The target is an MPN domain-containing protein, with this sequence: MDLLIRQTVYDIMLAAARRVAPLEACGLLAGREGHATTCYELVNADGSSEHYSMRPEEQFAAAKDMRAKGQKLLAIWHSHPASPARMSDEDLRLAYTPGVVYVILSLVRPEAPDVRGFVLDEGVAKEVPVTVAEAHDGSARGAEAGPSDSRARA

We start from this 67-residue minibinder: SDDDDDDIDEVERTVIELIRRIERRAGRRDPRYRRRAIVLINKVLDALYMGEDVARFIPPLEAFLRQ

Computed backbone of the complex, before any changes:
């Protein structure tokens, strides 16, 4: 299952991850048909640099908001401030939600953030393609039209 | 308006409070109890994200707290 993340959604995730480092940031991505267009940053109730949990009241509020927008949960995301973008044993133990992509944003190299996605297949993490949409990609990459004739504006 | 877009109704508040009580108790219990709590809580969240009514989970959540 491929996931396409809108640039503005990626920017929100990255800003959140940088702001709360060295703690883990976490949240939800919502959208339609594998295209994530809304980012929910939730409080990491664990307040930890190595794991996360999300408060049920915030999950309920996000679920209502995404439903009001005609969207579905596409991904659960969290950041790794000091480790690679791979699911740890703890991440696997906590990954119970079927039908979603688990997105990990690593800041182990802060100047080169690494975003990857995983699905659970019978308790095993399997990496899936994650793409961040660019507003000004070249034609060979399926560039999307901007709101004006300039593709550098986004 | 009287309510905002993310207002949580009384049924949802009840479910949230039951989940929080189960989480607190599970933190003091054996691993098997904790696993059963996680499975039940995840069923509630799955139904929530699918847009299903969560009221049906009140009896099993209450029963879990009596264990």
């Amino acid at each position: 299952m491929d996931l396409l993340i809108r640039q503005t959604v990626y920017d929100i995730m990255l800003a959140a991850a940088r702001r709360v480092a060295p703690l883990e940031a976490c949240g939800l991505l919502a959208g339609r048909e594998g295209h994530a267009t809304t980012c929910y940053e939730l409080v990491n109730a664990d307040g930890s640099s190595e794991h996360y949990s999300m408060r049920p009241e915030e999950q309920f509020a996000a679920a209502k908001d995404m439903r009001a927008k005609g969207q579905k949960l596409l991904a659960i995301w969290h950041s790794h401030p000091a480790s690679p973008a791979r699911m740890s044993d703890e991440d696997l133990r906590l990954a119970y939600t079927p039908g979603v992509v688990y997105v990990i944003l690593s800041l182990v190299r802060p100047e080169a953030p690494d975003v990857r996605g995983f699905v659970l297949d019978e308790g095993v993490a399997k990496e899936v393609p994650v793409t961040v949409a660019e507003a000004h990609d070249g034609s060979a990459r399926g560039a999307e039209a901007g709101p004006s004739d300039s593709r550098a504006r986004a | 308006s009287d309510d905002d877009d993310d207002d949580i109704d009384e049924v949802e508040r009840t479910v949230i409070e039951l989940i929080r009580r189960i989480e607190r108790r599970a933190g003091r219990r054996d691993p098997r109890y904790r696993r059963r709590a996680i499975v039940l809580i995840n069923k509630v969240l799955d139904a929530l994200y699918m847009g299903e009514d969560v009221a049906r989970f009140i009896p099993p959540l209450e029963a879990f707290l009596r264990q």

Every structure and effect on binding here is computed, so take them as plausible estimates rather than measurements.

We begin with three binder replacements, E12->N, E23->D and N42->P. E12 lies against target F60 and forms a salt bridge with K64, E23 grazes target P56, and N42 touches target Y96. The variant is predicted to bind far worse, so we keep the starting sequence as the working design. The binder cannot be placed reliably on the target. Proline probably disrupts its second helix, and asparagine cannot supply the salt bridge.

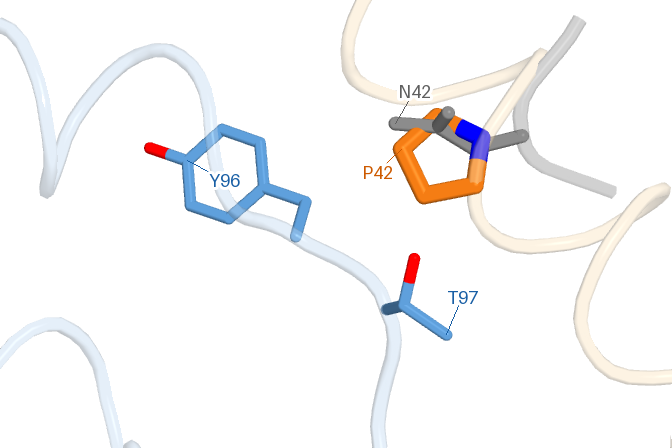
N42->P beside target Y96 and T97, with the old side chain gray, the new one orange and target residues blue. Throughout, dashed lines are the polar contacts of just the one model drawn; some don't hold up in repeat predictions, and the text doesn't count them.

Next come D2->N, D3->V, D7->Q and D46->N. The first two aspartates have no lasting partners, while D7 hydrogen-bonds through its backbone to target K64 and D46 touches target P98. This step is expected to enhance affinity and becomes the working design. N2 hydrogen-bonds to the backbone of target C39, V3 meets target Y40, A61 and A62, and binder I8 gains target A61. Q7 and N46 keep the same neighbors. Trading charge for nonpolar contact may help the binder's N-terminal loop settle, though no single replacement can take the credit.

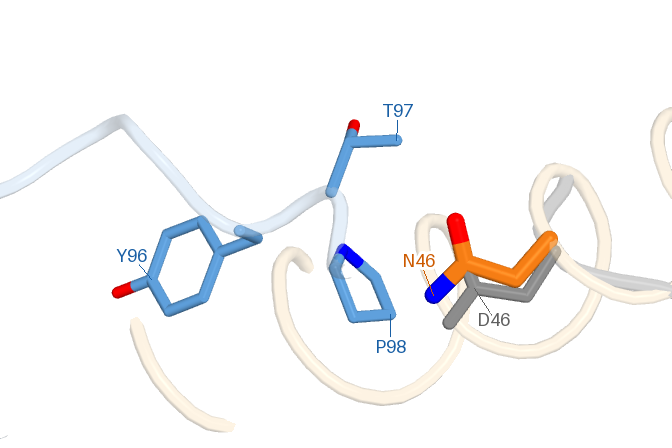
D46->N with target Y96, T97 and P98.

Now consider S1->R, Q7->Y and Y49->M. S1 hydrogen-bonds to target E58, and Q7 touches target K64. Y49, in the second helix, sits among target L28, A63, M66 and L73 and hydrogen-bonds to Q59. The set is computed to be unfavorable. Methionine keeps part of that pocket but loses M66 and the hydrogen bond, Y7 finds no partner, and the binder moves. R1 ends up near target K64, where like charges may repel.

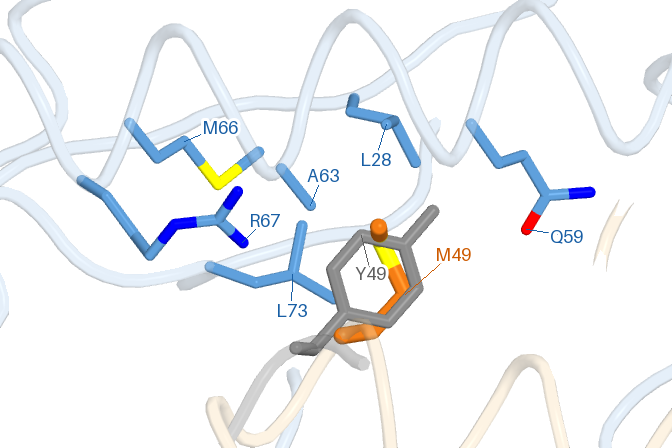
Y49->M among target L28, Q59, A63, M66, R67 and L73.

The next step combines S1->G, Q7->M, L48->D and V54->I. On the target, S1 contacts E58, Q7 contacts K64, L48 covers F60 and A63, and V54 just reaches F60. The result is far inferior by the score. D48 gains a salt bridge to target R67 but gives up A63, and I54 meets F60. G1 and M7 come away, and binder V3 and I8 lose target A61. A charge beside a nonpolar patch and a loosened loop could both be costly.

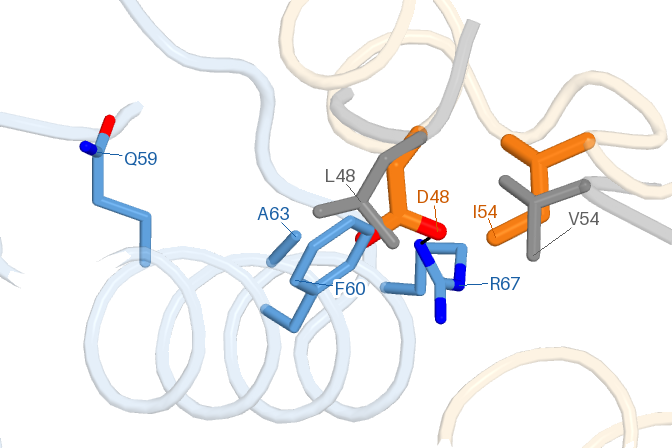
L48->D and V54->I near target Q59, F60, A63 and R67.

Take S1->A, I8->M, E23->V and I38->F. S1 bonds to target E58, I8 rests on target E57, F60 and A61, E23 skims target P56, and I38 touches target Y96. These replacements are expected to reduce affinity sharply. F38 adds target L94, but the other three new residues make no lasting contact, and binder L45 loses target F60. The extra contact at the edge apparently cannot repay the losses around F60 and A61.

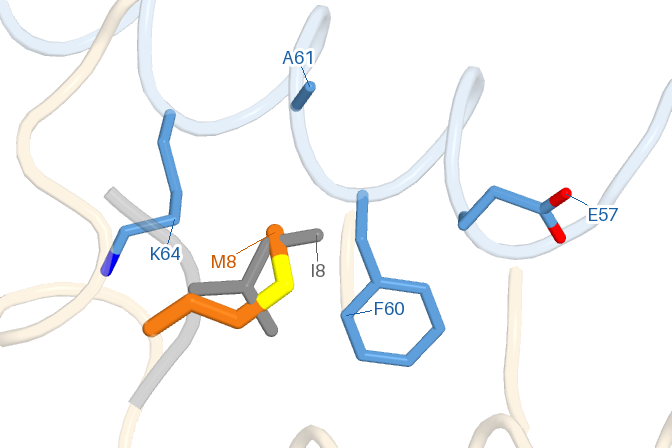
I8->M with target E57, F60, A61 and K64.

What about Q7->D, L48->M, M50->D and G51->Y? Q7 touches target K64, L48 lies on target F60 and A63, and M50 and G51 brush target R67. The variant is predicted to bind worse. M48 adds target Q59, and Y51 hydrogen-bonds to the target backbone at R67 and Q71, while binder V15 loses target F60. That loss may matter, but the contacts do not clearly explain the result.

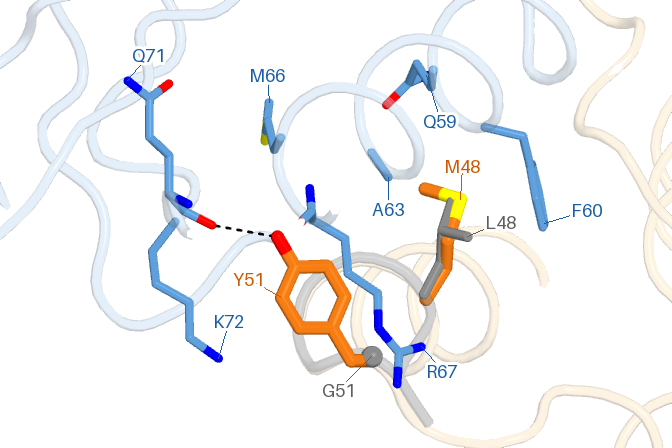
L48->M and G51->Y with target Q59, F60, A63, M66, R67, Q71 and K72.

We turn to V3->A, I19->F and L48->F. V3 contacts target Y40, A61 and A62, I19 sits on target P56, and L48 on target F60 and A63. This step is inferior by the score. Both phenylalanines keep those partners, and F48 adds target K64 and R67. However, A3 disengages, binder I8 leaves target F60 and A61, and binder I38 leaves target Y96. The larger rings may push the helices out of position.

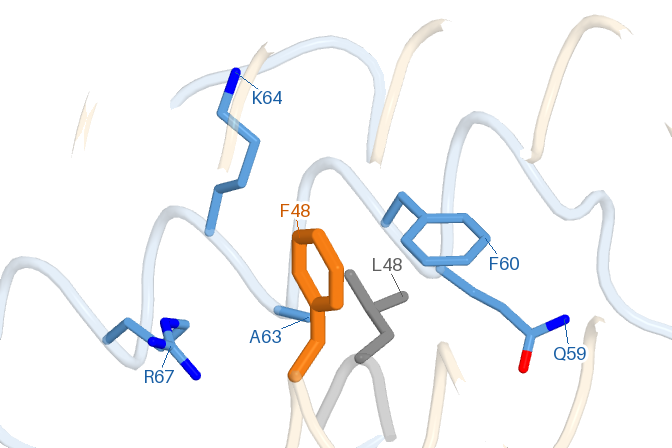
L48->F beside target Q59, F60, A63, K64 and R67.

Next are S1->R, I16->W and L48->G. S1 bonds to target E58, I16 in the first helix lies against target E57 and F60, and L48 meets F60 and A63 from the second. The combination is computed to be strongly unfavorable. R1 has no partner, W16 only grazes E57, and G48 makes just a backbone hydrogen bond to target R67 as the binder slides. Too much bulk on one side of F60 and too little on the other is a plausible cause.

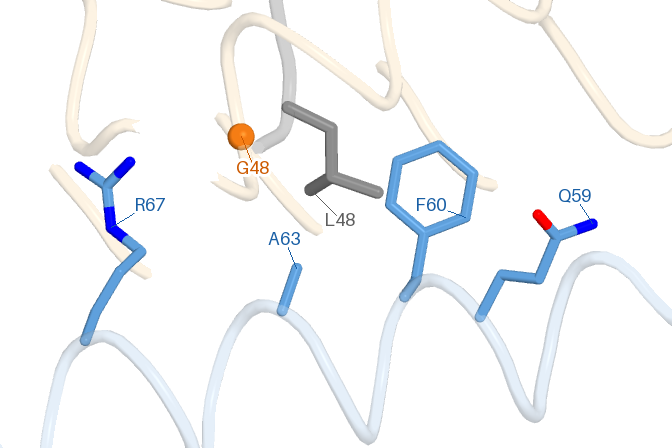
L48->G near target Q59, F60, A63 and R67.

Within the second helix, we have L45->F, L48->I and M50->W. L45 touches target Q59 and F60, L48 touches target F60 and A63, and M50 hardly reaches target R67. The step is expected to reduce affinity. F45 adds target P56, I48 keeps its partners, and W50 stays peripheral, but the binder repositions and its V3 loses target A61. All three remain hydrophobic, which suggests that shape matters too.

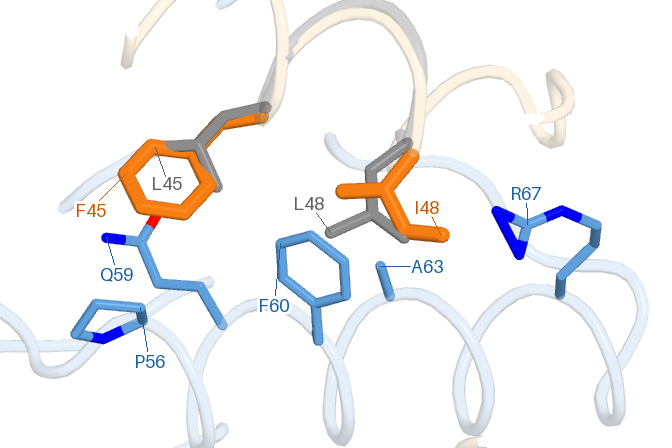
L48->I and L45->F with target P56, Q59, F60, A63 and R67.

Now take V3->H, I8->K, R20->K and Y49->M. V3 and I8 gather around target A61, R20 forms a salt bridge with target E57, and Y49 fills its pocket by target M66. This variant is predicted to bind much worse. H3 detaches, K8 lands near the like-charged target R67, K20 lacks the salt bridge, and M49 again loses M66 and the bond to Q59. Polar residues probably cannot hold the loop on its nonpolar site.

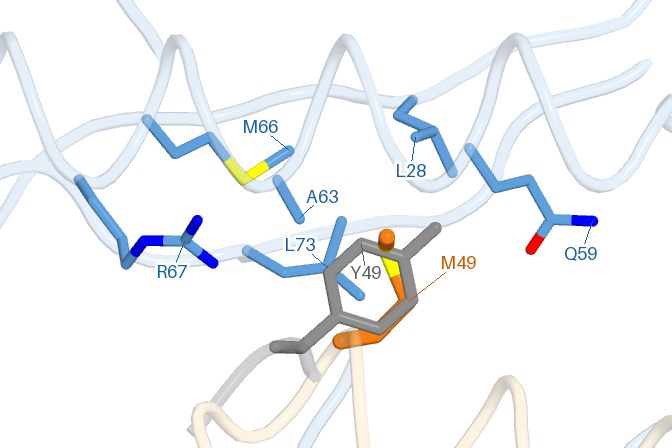
Y49->M with target L28, Q59, A63, M66, R67 and L73.

Another step brings S1->K, I19->H and Y49->E, at positions facing target E58, P56 and the pocket around L28, respectively. It is markedly inferior by the score. H19 stays on P56, but K1 has no partner, and E49 retains only target A63 and L73. The binder's loop also leaves target A61. A carboxylate is likely a poor match for such a hydrophobic pocket.

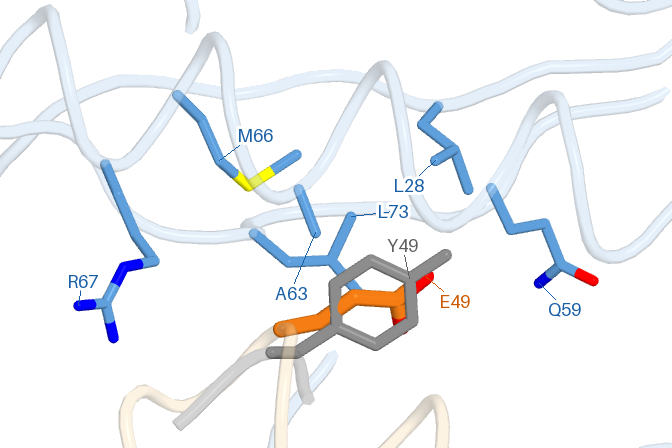
Y49->E among target L28, Q59, A63, M66, R67 and L73.

Consider S1->V, I16->F and E23->N. S1 bonds to target E58, I16 contacts target E57 and F60, and E23 lightly touches target P56. The set is computed to be highly unfavorable. F16 keeps both partners and N23 settles on P56, yet V1 lets go, and binder V3 and I8 lose target A61 as the binder moves. As with tryptophan, a ring at position 16 may be too bulky, although both of those steps also remove S1.

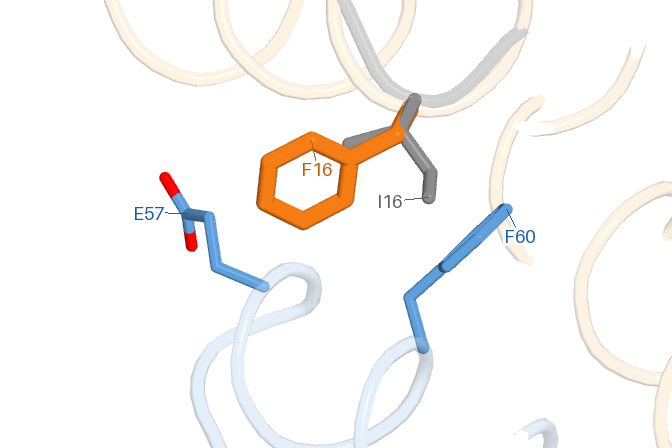
I16->F beside target E57 and F60, with the old binder overlaid on the new pose.

Next come I8->F, E12->D and R20->I. I8 lies on target E57, F60 and A61, E12 touches target F60 and pairs with K64, and R20 pairs with target E57. The variant is predicted to bind better, and we carry it forward as the working design. F8 keeps its partners and adds target K64, D12 preserves the salt bridge, and I20 trades E57 for target P56. Binder N46 also gains a hydrogen bond to the backbone of target Y96. Broader nonpolar coverage is a likely reason, but the three contributions cannot be separated.

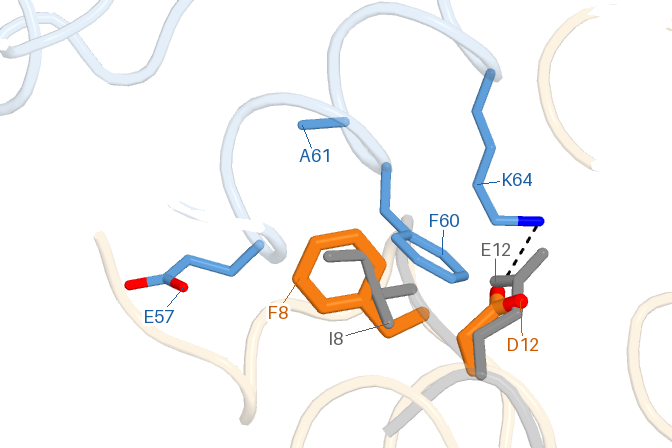
I8->F and E12->D with target E57, F60, A61 and K64.

From there we take Q7->R, D12->E, V15->F and E23->Y. Q7 now touches target A61, D12 target F60 and K64, V15 target F60, and E23 target P56. This step is expected to reduce affinity greatly. R7 reaches target K64 and R67, and Y23 adds target R55. E12 switches its salt bridge to R67, F15 has no lasting contact, and binder F8 loses A61. Extra bulk may displace the first helix.

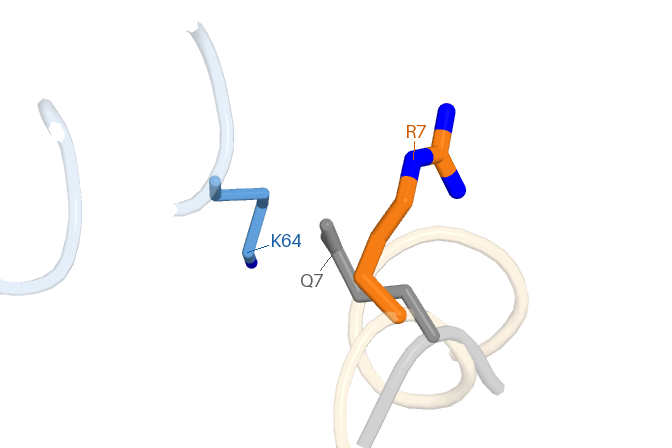
Q7->R near target K64, with the old binder overlaid on the new pose.

Now look at F8->I, D12->S and L48->F. All three old residues touch target F60, and D12 also pairs with target K64. The result is far inferior by the score. I8 disengages, S12 only brushes F60, and F48 leaves it, lying on target A63 and R67. Isoleucine made good contact at position 8 earlier, so its detachment may reflect the missing salt bridge or the ring at 48.

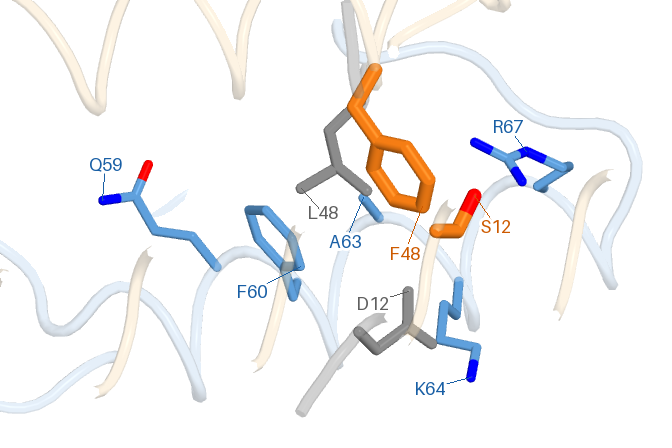
L48->F and D12->S with target Q59, F60, A63, K64 and R67.

Then we have D12->E, A37->G and Y49->F. D12 pairs with target K64, A37 has no regular partner, and Y49 hydrogen-bonds to target Q59 from its pocket. The variant is predicted to bind far worse. F49 stays in the pocket without that bond, E12 loses K64, and the binder moves. Glutamate formed this salt bridge earlier, so the missing hydroxyl or a helix loosened by glycine may share the blame.

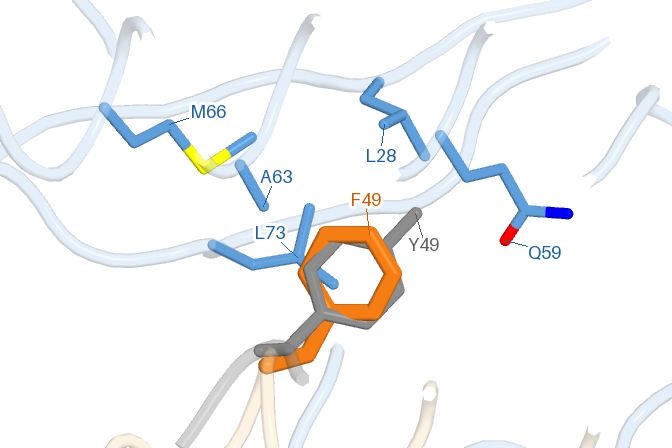
Y49->F among target L28, Q59, A63, M66 and L73.

The best design overall carries D2->N, D3->V, D7->Q, I8->F, E12->D, R20->I and D46->N. It is predicted to bind better than the start, through a confidently modelled interface, and its sequence is: SNVDDDQFDEVDRTVIELIIRIERRAGRRDPRYRRRAIVLINKVLNALYMGEDVARFIPPLEAFLRQ

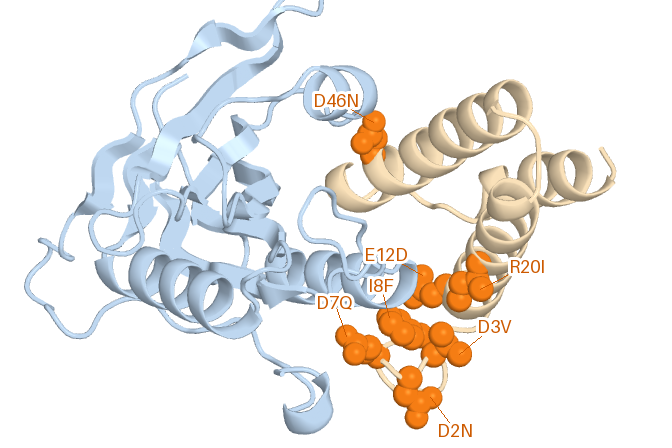
The final complex, with the target pale blue, the binder pale orange and side chains that differ from the start as orange spheres.

So what does this target want? The predictions favor a close hydrophobic fit around target F60, supplied by binder F8, V15, I16, L45 and L48. An aromatic ring suits loop position 8, while the helical positions do best with their original aliphatic side chains. Binder I19 and I20 extend that surface over target P56. An acidic residue at binder position 12 pairs with target K64, and tyrosine at 49 offers both a ring for the pocket and a hydroxyl for target Q59. Binder I38, V39, N42 and N46 hold a second patch at target Y96.

The predictions disfavor variants with larger rings at binder positions 15, 16, 45 or 48, charges at 8, 48 or 49, or proline or glycine in the second helix. Because replacements always come in groups, these are patterns rather than isolated effects. The most frequent warning sign is the binder's N-terminal loop slipping off target A61, which accompanies poorer predicted binding even when new contacts appear elsewhere.